Editing a minibinder against a bacterial glyoxalase

The target is a bacterial protein annotated as a glyoxalase, or possibly one domain of it.

Target sequence: MKISRKDEVNLPEFSSHEEARNFFKEKYGESFMLTGTDMIDDRKIYFYSLVLDKKAFNEGQEKLQKGEPVTGFDFINSYQPIEIFEDGNIHIIH

The binder is a helical miniprotein of 85 residues.

Starting binder: SEEEREELLDLLDGIRRFMIVYDRQNGRPHAFFGFYRKRRKKVLRELERGEKSVREIIERVLELVKKREGLSEETYEELREFVYQ

In silico complex, binder last:
């Protein structure tokens, strides 16, 4: 389920955020989740998580929402960040 | 080499993944984004010059992150543990 650098090279080119989102949503279903958006350097960026370990991910998300400390590496290792720009450009963190 | 390039990027991505969680925990989501983008370009150029090993380049990035973010010694050791696991 984790996207490798080789997998990333084989992704289609996307012309919009919506096109890229639909691709990942179709392929990964409920594991592909939007976790935030931000305007950085006048560019809108959609921050997604590809969930690899549901339990660890949900526990970490709950702690963050409650303002509780997230300790250890279980949460960091529970998902893969995927950044999608408005123009469809993507950056996958490996 | 191709192997060195991939190793460098994997270590840098480890730093990024750690800092994403750290920034979220401190109420500053995405604060590290701009720094990461600029640093990624610079470290690739440094590797292409061949003057420094992957380890030397990553060690410098870790020190810059520690200084920039004001990481405690405990947090810095956790970052290093995660990156070099």
């Amino acid at each position: 389920m984790k996207i490798s650098r080789k997998d990333e090279v084989n992704l289609p080119e996307f012309s919009s955020h919506e096109e890229a989102r639909n691709f990942f949503k179709e392929k990964y279903g409920e594991s592909f989740m939007l976790t935030g958006t931000d305007m950085i350097d006048d560019r809108k960026i959609y921050f997604y998580s590809l969930v690899l370990d549901k339990k660890a991910f949900n526990e970490g998300q709950e702690k963050l929402q409650k303002g509780e400390p997230v300790t250890g590496f279980d949460f960091i290792n529970s998902y893969q960040p995927i950044e999608i720009f408005e123009d469809g450009n993507i950056h996958i963190i490996h | 080499s191709e192997e060195e390039r991939e190793e460098l990027l994997d270590l840098l991505d480890g730093i990024r993944r750690f800092m994403i969680v750290y920034d979220r925990q401190n109420g500053r989501p995405h604060a590290f984004f701009g720094f990461y983008r600029k640093r990624r370009k610079k470290v690739l150029r440094e590797l292409e010059r061949g003057e420094k090993s992957v380890r030397e380049i990553i060690e410098r990035v870790l020190e810059l992150v520690k200084k920039r973010e004001g990481l405690s010694e405990e947090t810095y050791e956790e970052l290093r543990e995660f990156v070099y696991q």

The target's site spans strands bearing I40, F47, E83 and I93, a helical and loop region bearing L64, F73 and I76, and R5 near the N-terminus. All structures and outcomes here are computed, and none of these binders has been made or measured. Each design is built on the running best and compared with it, and every edit is to the binder.

Design 1. The edit is F82->L, in the fourth helix, where the phenylalanine rests against target F73 and I76. The ranking is about the same, and the starting binder stays the running best. Leucine reaches both residues, although binder R17 loses its hydrogen bond to target N77 and binder F18 leaves I76. An aromatic ring seems optional here.

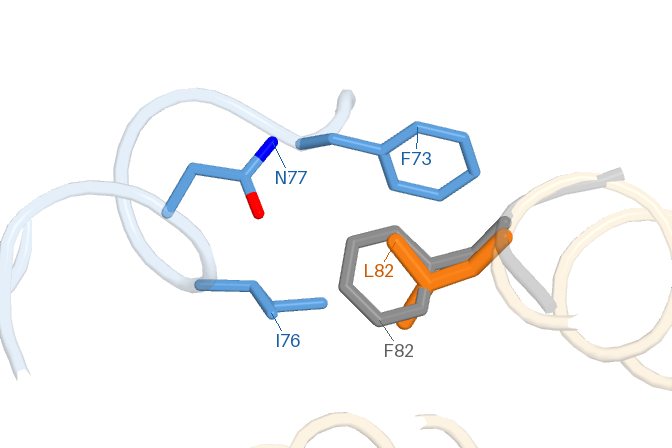
F82->L beside target F73, I76 and N77, with the old side chain in gray, the new one in orange and target residues in blue. Each close-up shows one of several predicted models, with close polar atoms joined by dashes; the discussion ignores those that don't recur across predictions.

Design 2. V21->Y replaces a first-helix valine that lies against target F75 and I76. This design is predicted to bind worse and is dropped. Tyrosine keeps those contacts and hydrogen-bonds to the backbone of target V70, but binder R17 loses target N77 and P81, finding the Y79 backbone instead. The larger side chain may shift how the helix sits.

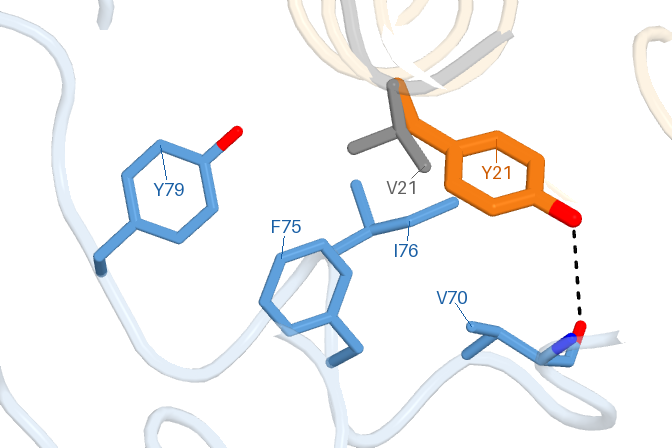
V21->Y with target V70, F75, I76 and Y79.

Design 3. D13->N and V21->F come together in the first helix. The aspartate forms a salt bridge with target R5, touches I93 and hydrogen-bonds to the H94 backbone, while the valine meets F75 and I76. The pair ranks worse and is set aside. Asparagine retains only a contact with H94. Phenylalanine adds V70, and binder R17 again loses target N77. Either the missing charge or the bulk at 21 could be responsible.

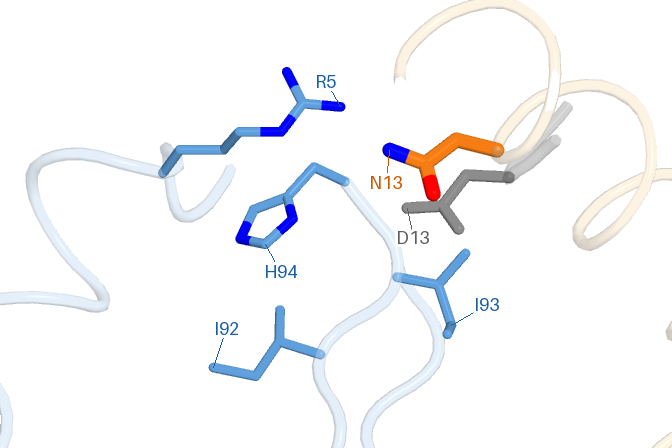
D13->N with target R5, I92, I93 and H94.

Design 4. F82->V puts a small, branched side chain in place of the ring that meets target F73 and I76. Predicted binding is worse, so phenylalanine stays. Valine touches I76 but misses F73, and binder H30 loses its hydrogen bond to target D38. Since leucine is tolerated, valine is probably too short, and it also suits a helix less well.

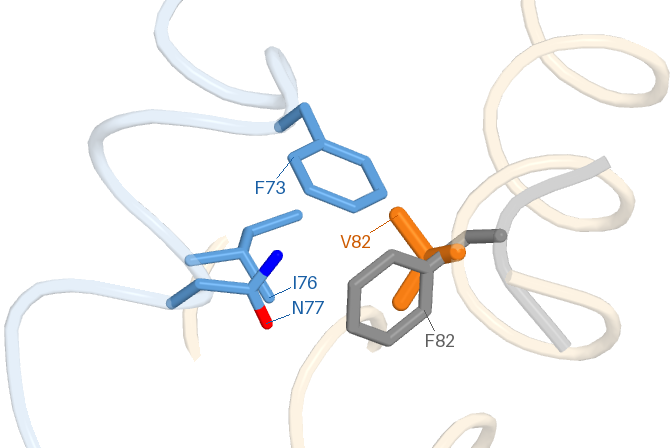
F82->V with target F73, I76 and N77.

Design 5. E6->Y changes a first-helix glutamate that leans on target R5. The ranking hardly moves, and the edit is not kept. Tyrosine leans on R5 too, while a backbone hydrogen bond between binder L9 and that arginine disappears. The contact at position 6 apparently does not require an acid.

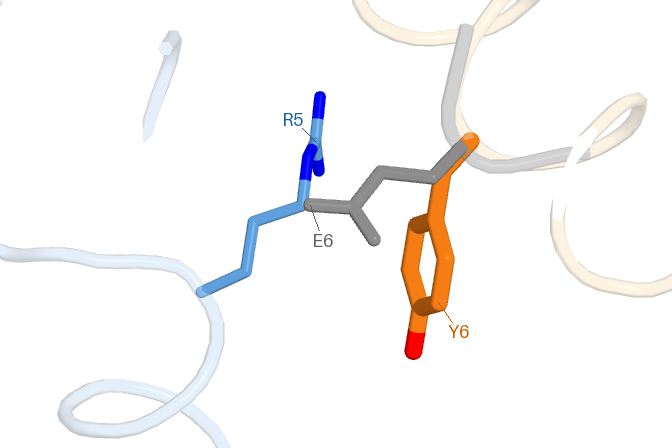
E6->Y with target R5.

Design 6. The edit E4->L falls near the start of the first helix, on a residue with no lasting contact with the target. The design ranks better and becomes the running best. Leucine also stays clear of the target, so contacts do not explain the gain. Removing one charge from a run of glutamates might steady the helix.

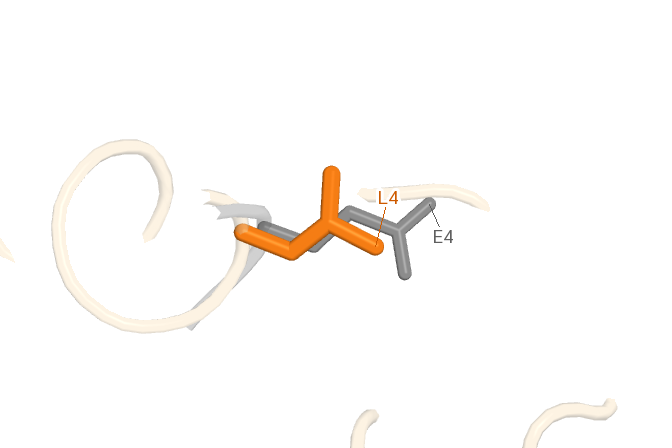
E4->L, with no target residue near enough to draw.

Design 7. E6->D shortens the acid beside target R5, and G34->R adds a side chain at a second-helix position that makes no consistent contact. Together they are predicted to bind better, and both join the running best. Aspartate remains against R5, while arginine lies along target I40 and forms a salt bridge with D41. That charge pair is a plausible cause, as is removing a flexible glycine from a helix, but the two edits are not separated.

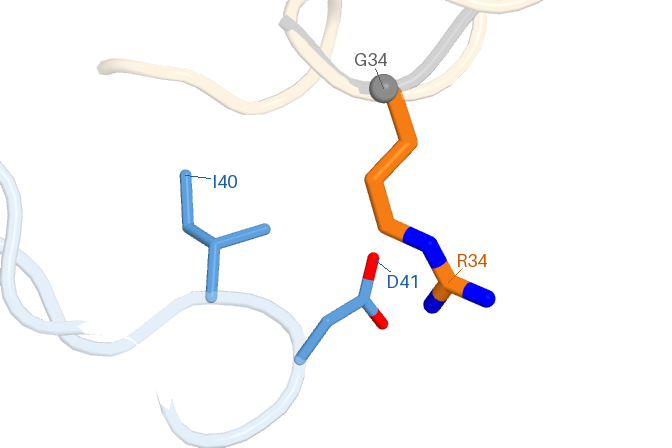
G34->R with target I40 and D41.

Design 8. R34->Y exchanges the arginine that touches target I40 and pairs with D41. The result ranks worse, and arginine is retained. Tyrosine brushes D41 but loses both the salt bridge and I40. This suggests that a long, positive side chain suits this spot better than a neutral ring.

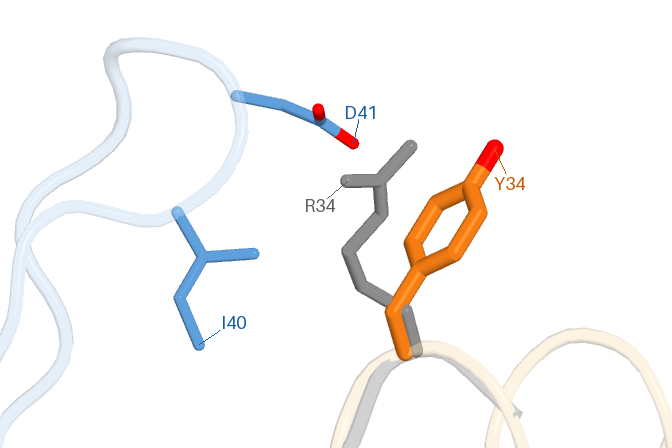
R34->Y with target I40 and D41.

Design 9. Y36->R in the second helix is combined with E78->K in the fourth. In the running best, the tyrosine rests on target I93 and the glutamate only grazes F73. The model predicts worse binding, and neither edit is kept. R36 leaves I93 and forms a salt bridge with target E83, while binder R16 loses its own bridge to that glutamate. K78 still only grazes F73. The arginines may be competing for one partner, though the lysine could share the blame.

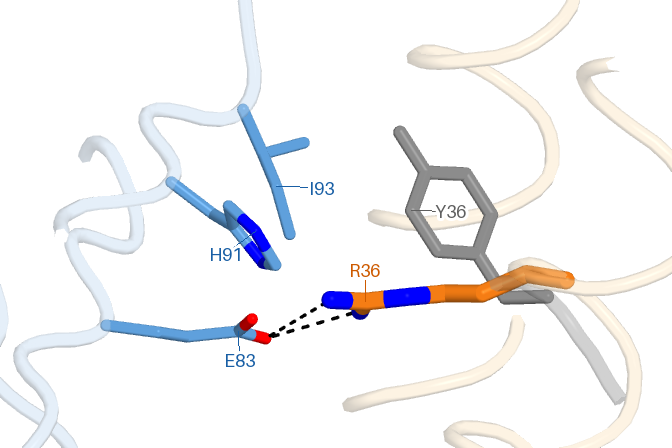
Y36->R with target E83, H91 and I93.

Design 10. Y36->F removes a hydroxyl from the ring on target I93, and F82->Y adds one to the ring on F73 and I76. This combination ranks level with the running best and goes no further. F36 loses regular contact with the target. Y82 keeps its neighbours and hydrogen-bonds to target N77, while binder R17 trades N77 for the H94 backbone. Gains and losses may cancel, or both edits may matter little.

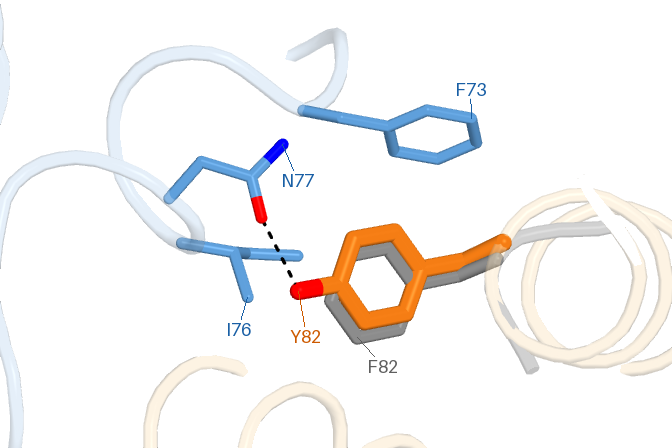
F82->Y with target F73, I76 and N77.

Design 11. R24->E reverses the charge of a first-helix residue that hydrogen-bonds to target Q61 and touches L64. Predicted binding is essentially unchanged, and R24 stays. Glutamate keeps L64 but loses the hydrogen bond, which suggests that the bond contributes little.

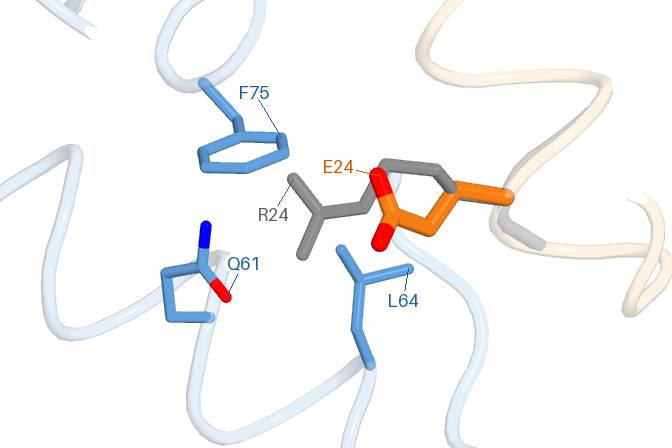
R24->E with target Q61, L64 and F75.

Design 12. F33->S alters the second-helix residue seated among target I40, I45, F47, E83 and F85. It ranks worse and is discarded. Serine only skims I40, F47 and E83. Binder H30 loses its hydrogen bond to target D38, and binder R37 moves from H91 to a salt bridge with E83. A small polar side chain probably leaves this largely hydrophobic patch unfilled.

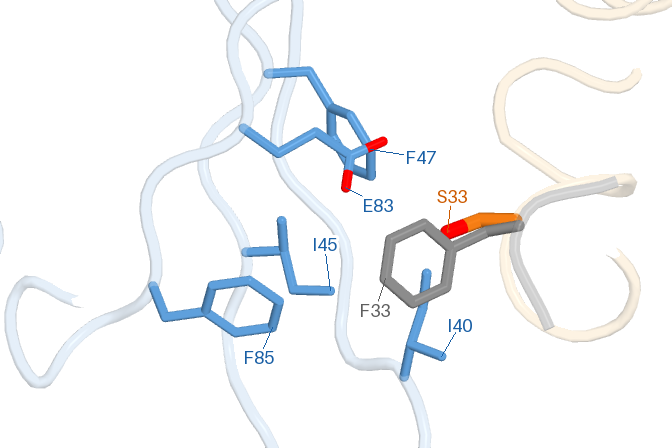
F33->S with target I40, I45, F47, E83 and F85.

Design 13. E81->M replaces a fourth-helix glutamate lying against target F73. No clear change in rank follows, and the running best stands. Methionine makes the same contact, so extra hydrophobicity seems to add little here.

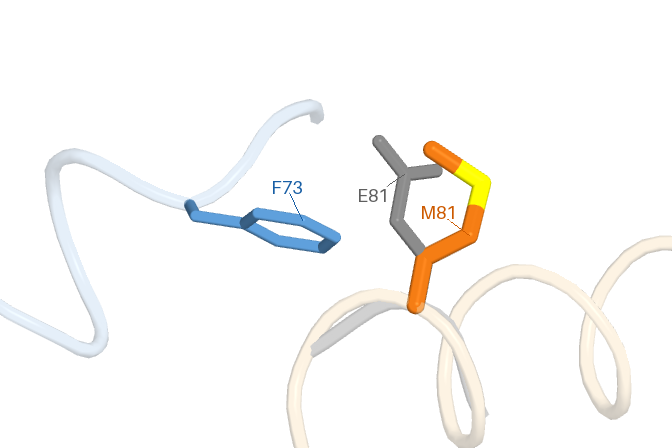
E81->M with target F73.

Design 14. D6->Y and R17->E both alter the first helix. The aspartate touches target R5. The arginine hydrogen-bonds to N77 and lies over P81 and I93, close to the like charge of K2. This design is predicted to bind far worse and is abandoned. Y6 still meets R5, but E17 keeps only I93, and binder R37 leaves target H91. Tyrosine at 6 is harmless in design 5, so suspicion falls on losing the arginine's reach and hydrogen bonding, although R17->E is not tested alone.

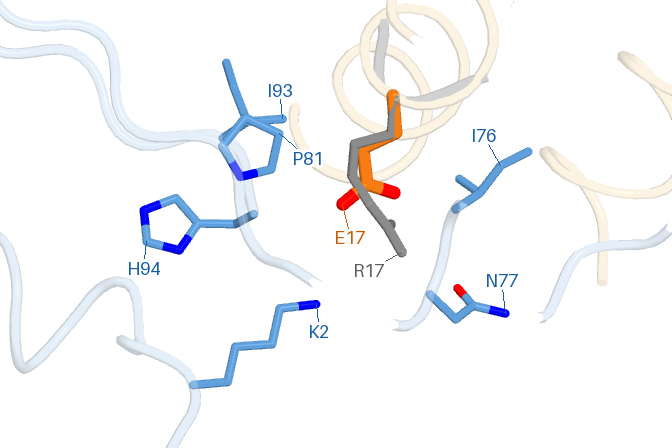
R17->E with target K2, I76, N77, P81, I93 and H94.

Design 15. E81->R puts the opposite charge on the residue beside target F73. It ranks much as the running best does and is not adopted. Arginine also touches F73. With acidic, nonpolar and basic residues faring alike, the side chain's carbon stem may be all this contact needs.

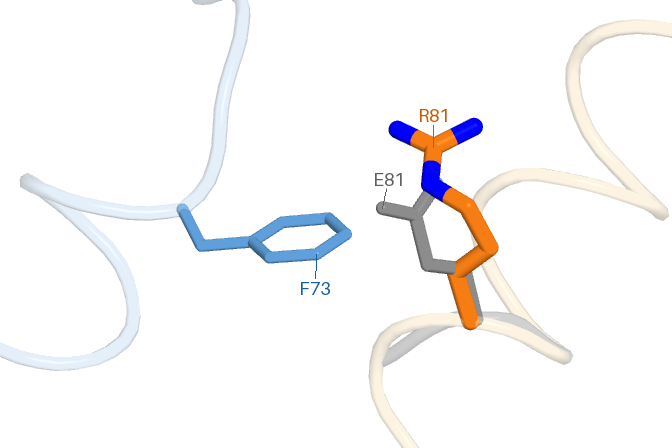
E81->R with target F73.

Design 16. F82->L returns on the current running best, where the ring still meets target F73 and I76. Again the ranking is about even, and F82 remains. Leucine covers both residues, while binder F18 slips off I76 and binder R40 gains target H91. As in design 1, leucine appears large enough for this patch.

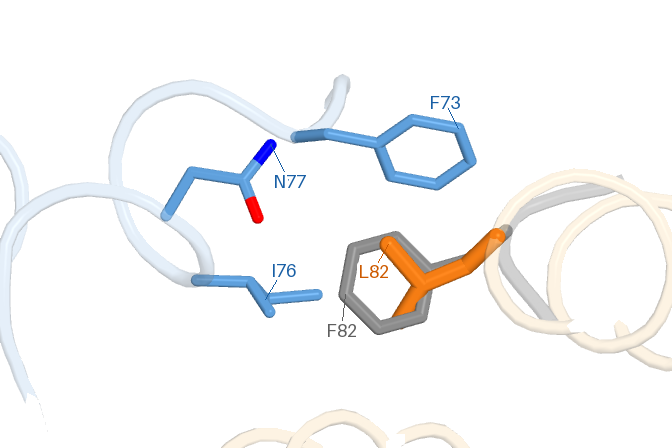
F82->L with target F73, I76 and N77.

Design 17. R16->Y changes the first-helix arginine that forms a salt bridge with target E83 and touches I93. The design is predicted to bind better and takes over as the running best. Tyrosine hydrogen-bonds to E83 and lies against both E83 and I93. Binder R17 gains a hydrogen bond to the target's H94 backbone, and binder H30 reaches G36. The ring probably fits the strand surface better while its hydroxyl still gives the glutamate a partner.

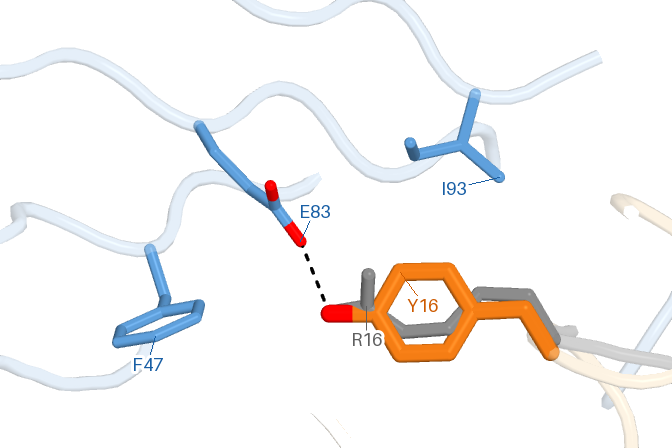
R16->Y with target F47, E83 and I93.

Design 18. F18->L shrinks a first-helix residue on target I76, and Q85->D changes the binder's last residue, which lightly touches F73 and N77. The ranking holds about steady, and neither edit is carried forward. Leucine keeps I76, aspartate loses touch with the target, and binder E78 settles against F73. Neither the ring at 18 nor the terminal contact looks essential.

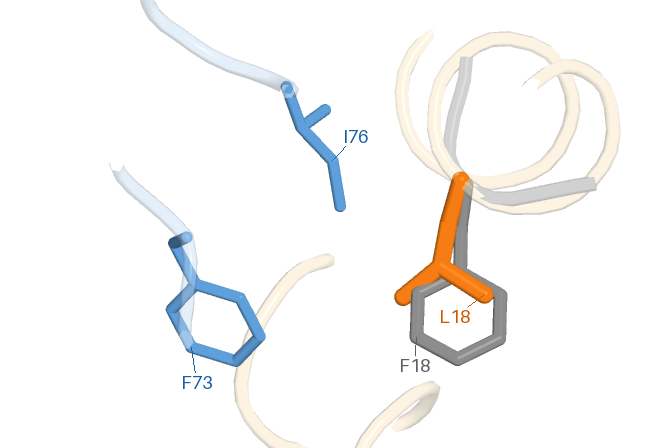
F18->L with target F73 and I76.

Design 19. R24->E is tried again, with the arginine still bonded to target Q61 and touching L64. The prediction shows no real difference, so the running best is unchanged. Glutamate again keeps only L64, supporting the idea that charge matters little at this position.

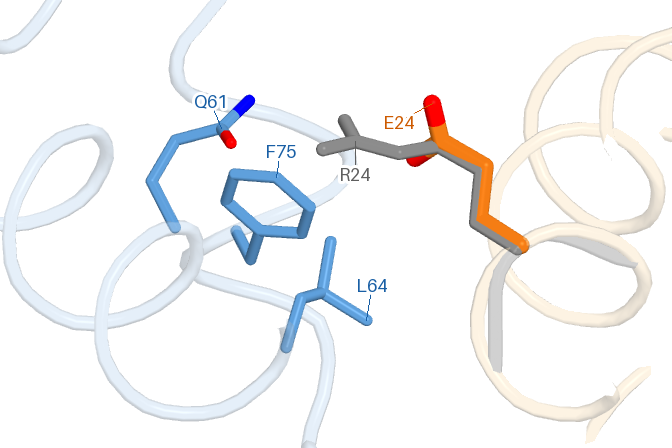
R24->E with target Q61, L64 and F75.

The overall best is design 17, which carries E4->L, E6->D, G34->R and R16->Y. It ranks far better than the starting binder, and its interface is predicted with confidence.

Final binder: SEELRDELLDLLDGIYRFMIVYDRQNGRPHAFFRFYRKRRKKVLRELERGEKSVREIIERVLELVKKREGLSEETYEELREFVYQ

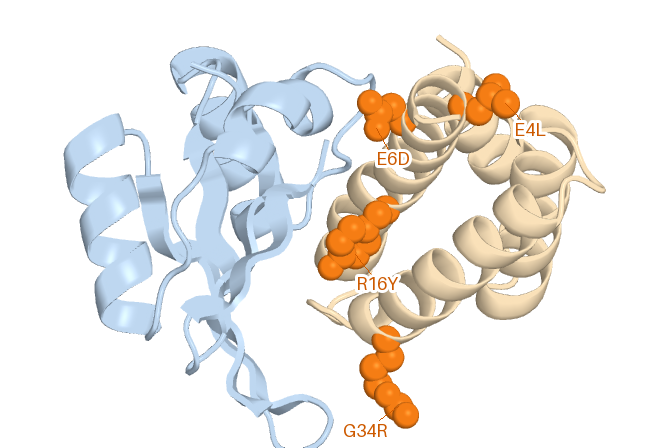
The final complex, with the target in pale blue, the binder in pale orange and side chains that differ from the start as orange spheres.

Against this target's strands, the predictions favor a large hydrophobic residue at binder position 33 to fill the patch around I40, I45, F47 and F85. They also favor tyrosine at 16 to cover I93 and hydrogen-bond to E83, and arginine at 34 to pair with D41. Arginine at 17, reaching target N77, P81 and H94, and aspartate at 13, paired with target R5, look worth keeping, though that evidence comes from combined edits.

On the target's helical side, the predictions favor compact valine at binder position 21 against F75 and I76, and a residue such as phenylalanine or leucine at 82 that spans F73 and I76. Leucine at 4 helps from outside the interface, while positions 6, 24 and 81 tolerate varied chemistry. The changes they disfavor are small side chains at 33 or 82, a bulky ring at 21, tyrosine in place of arginine at 34 and, less certainly, an acid at 17 or an arginine at 36 competing for target E83.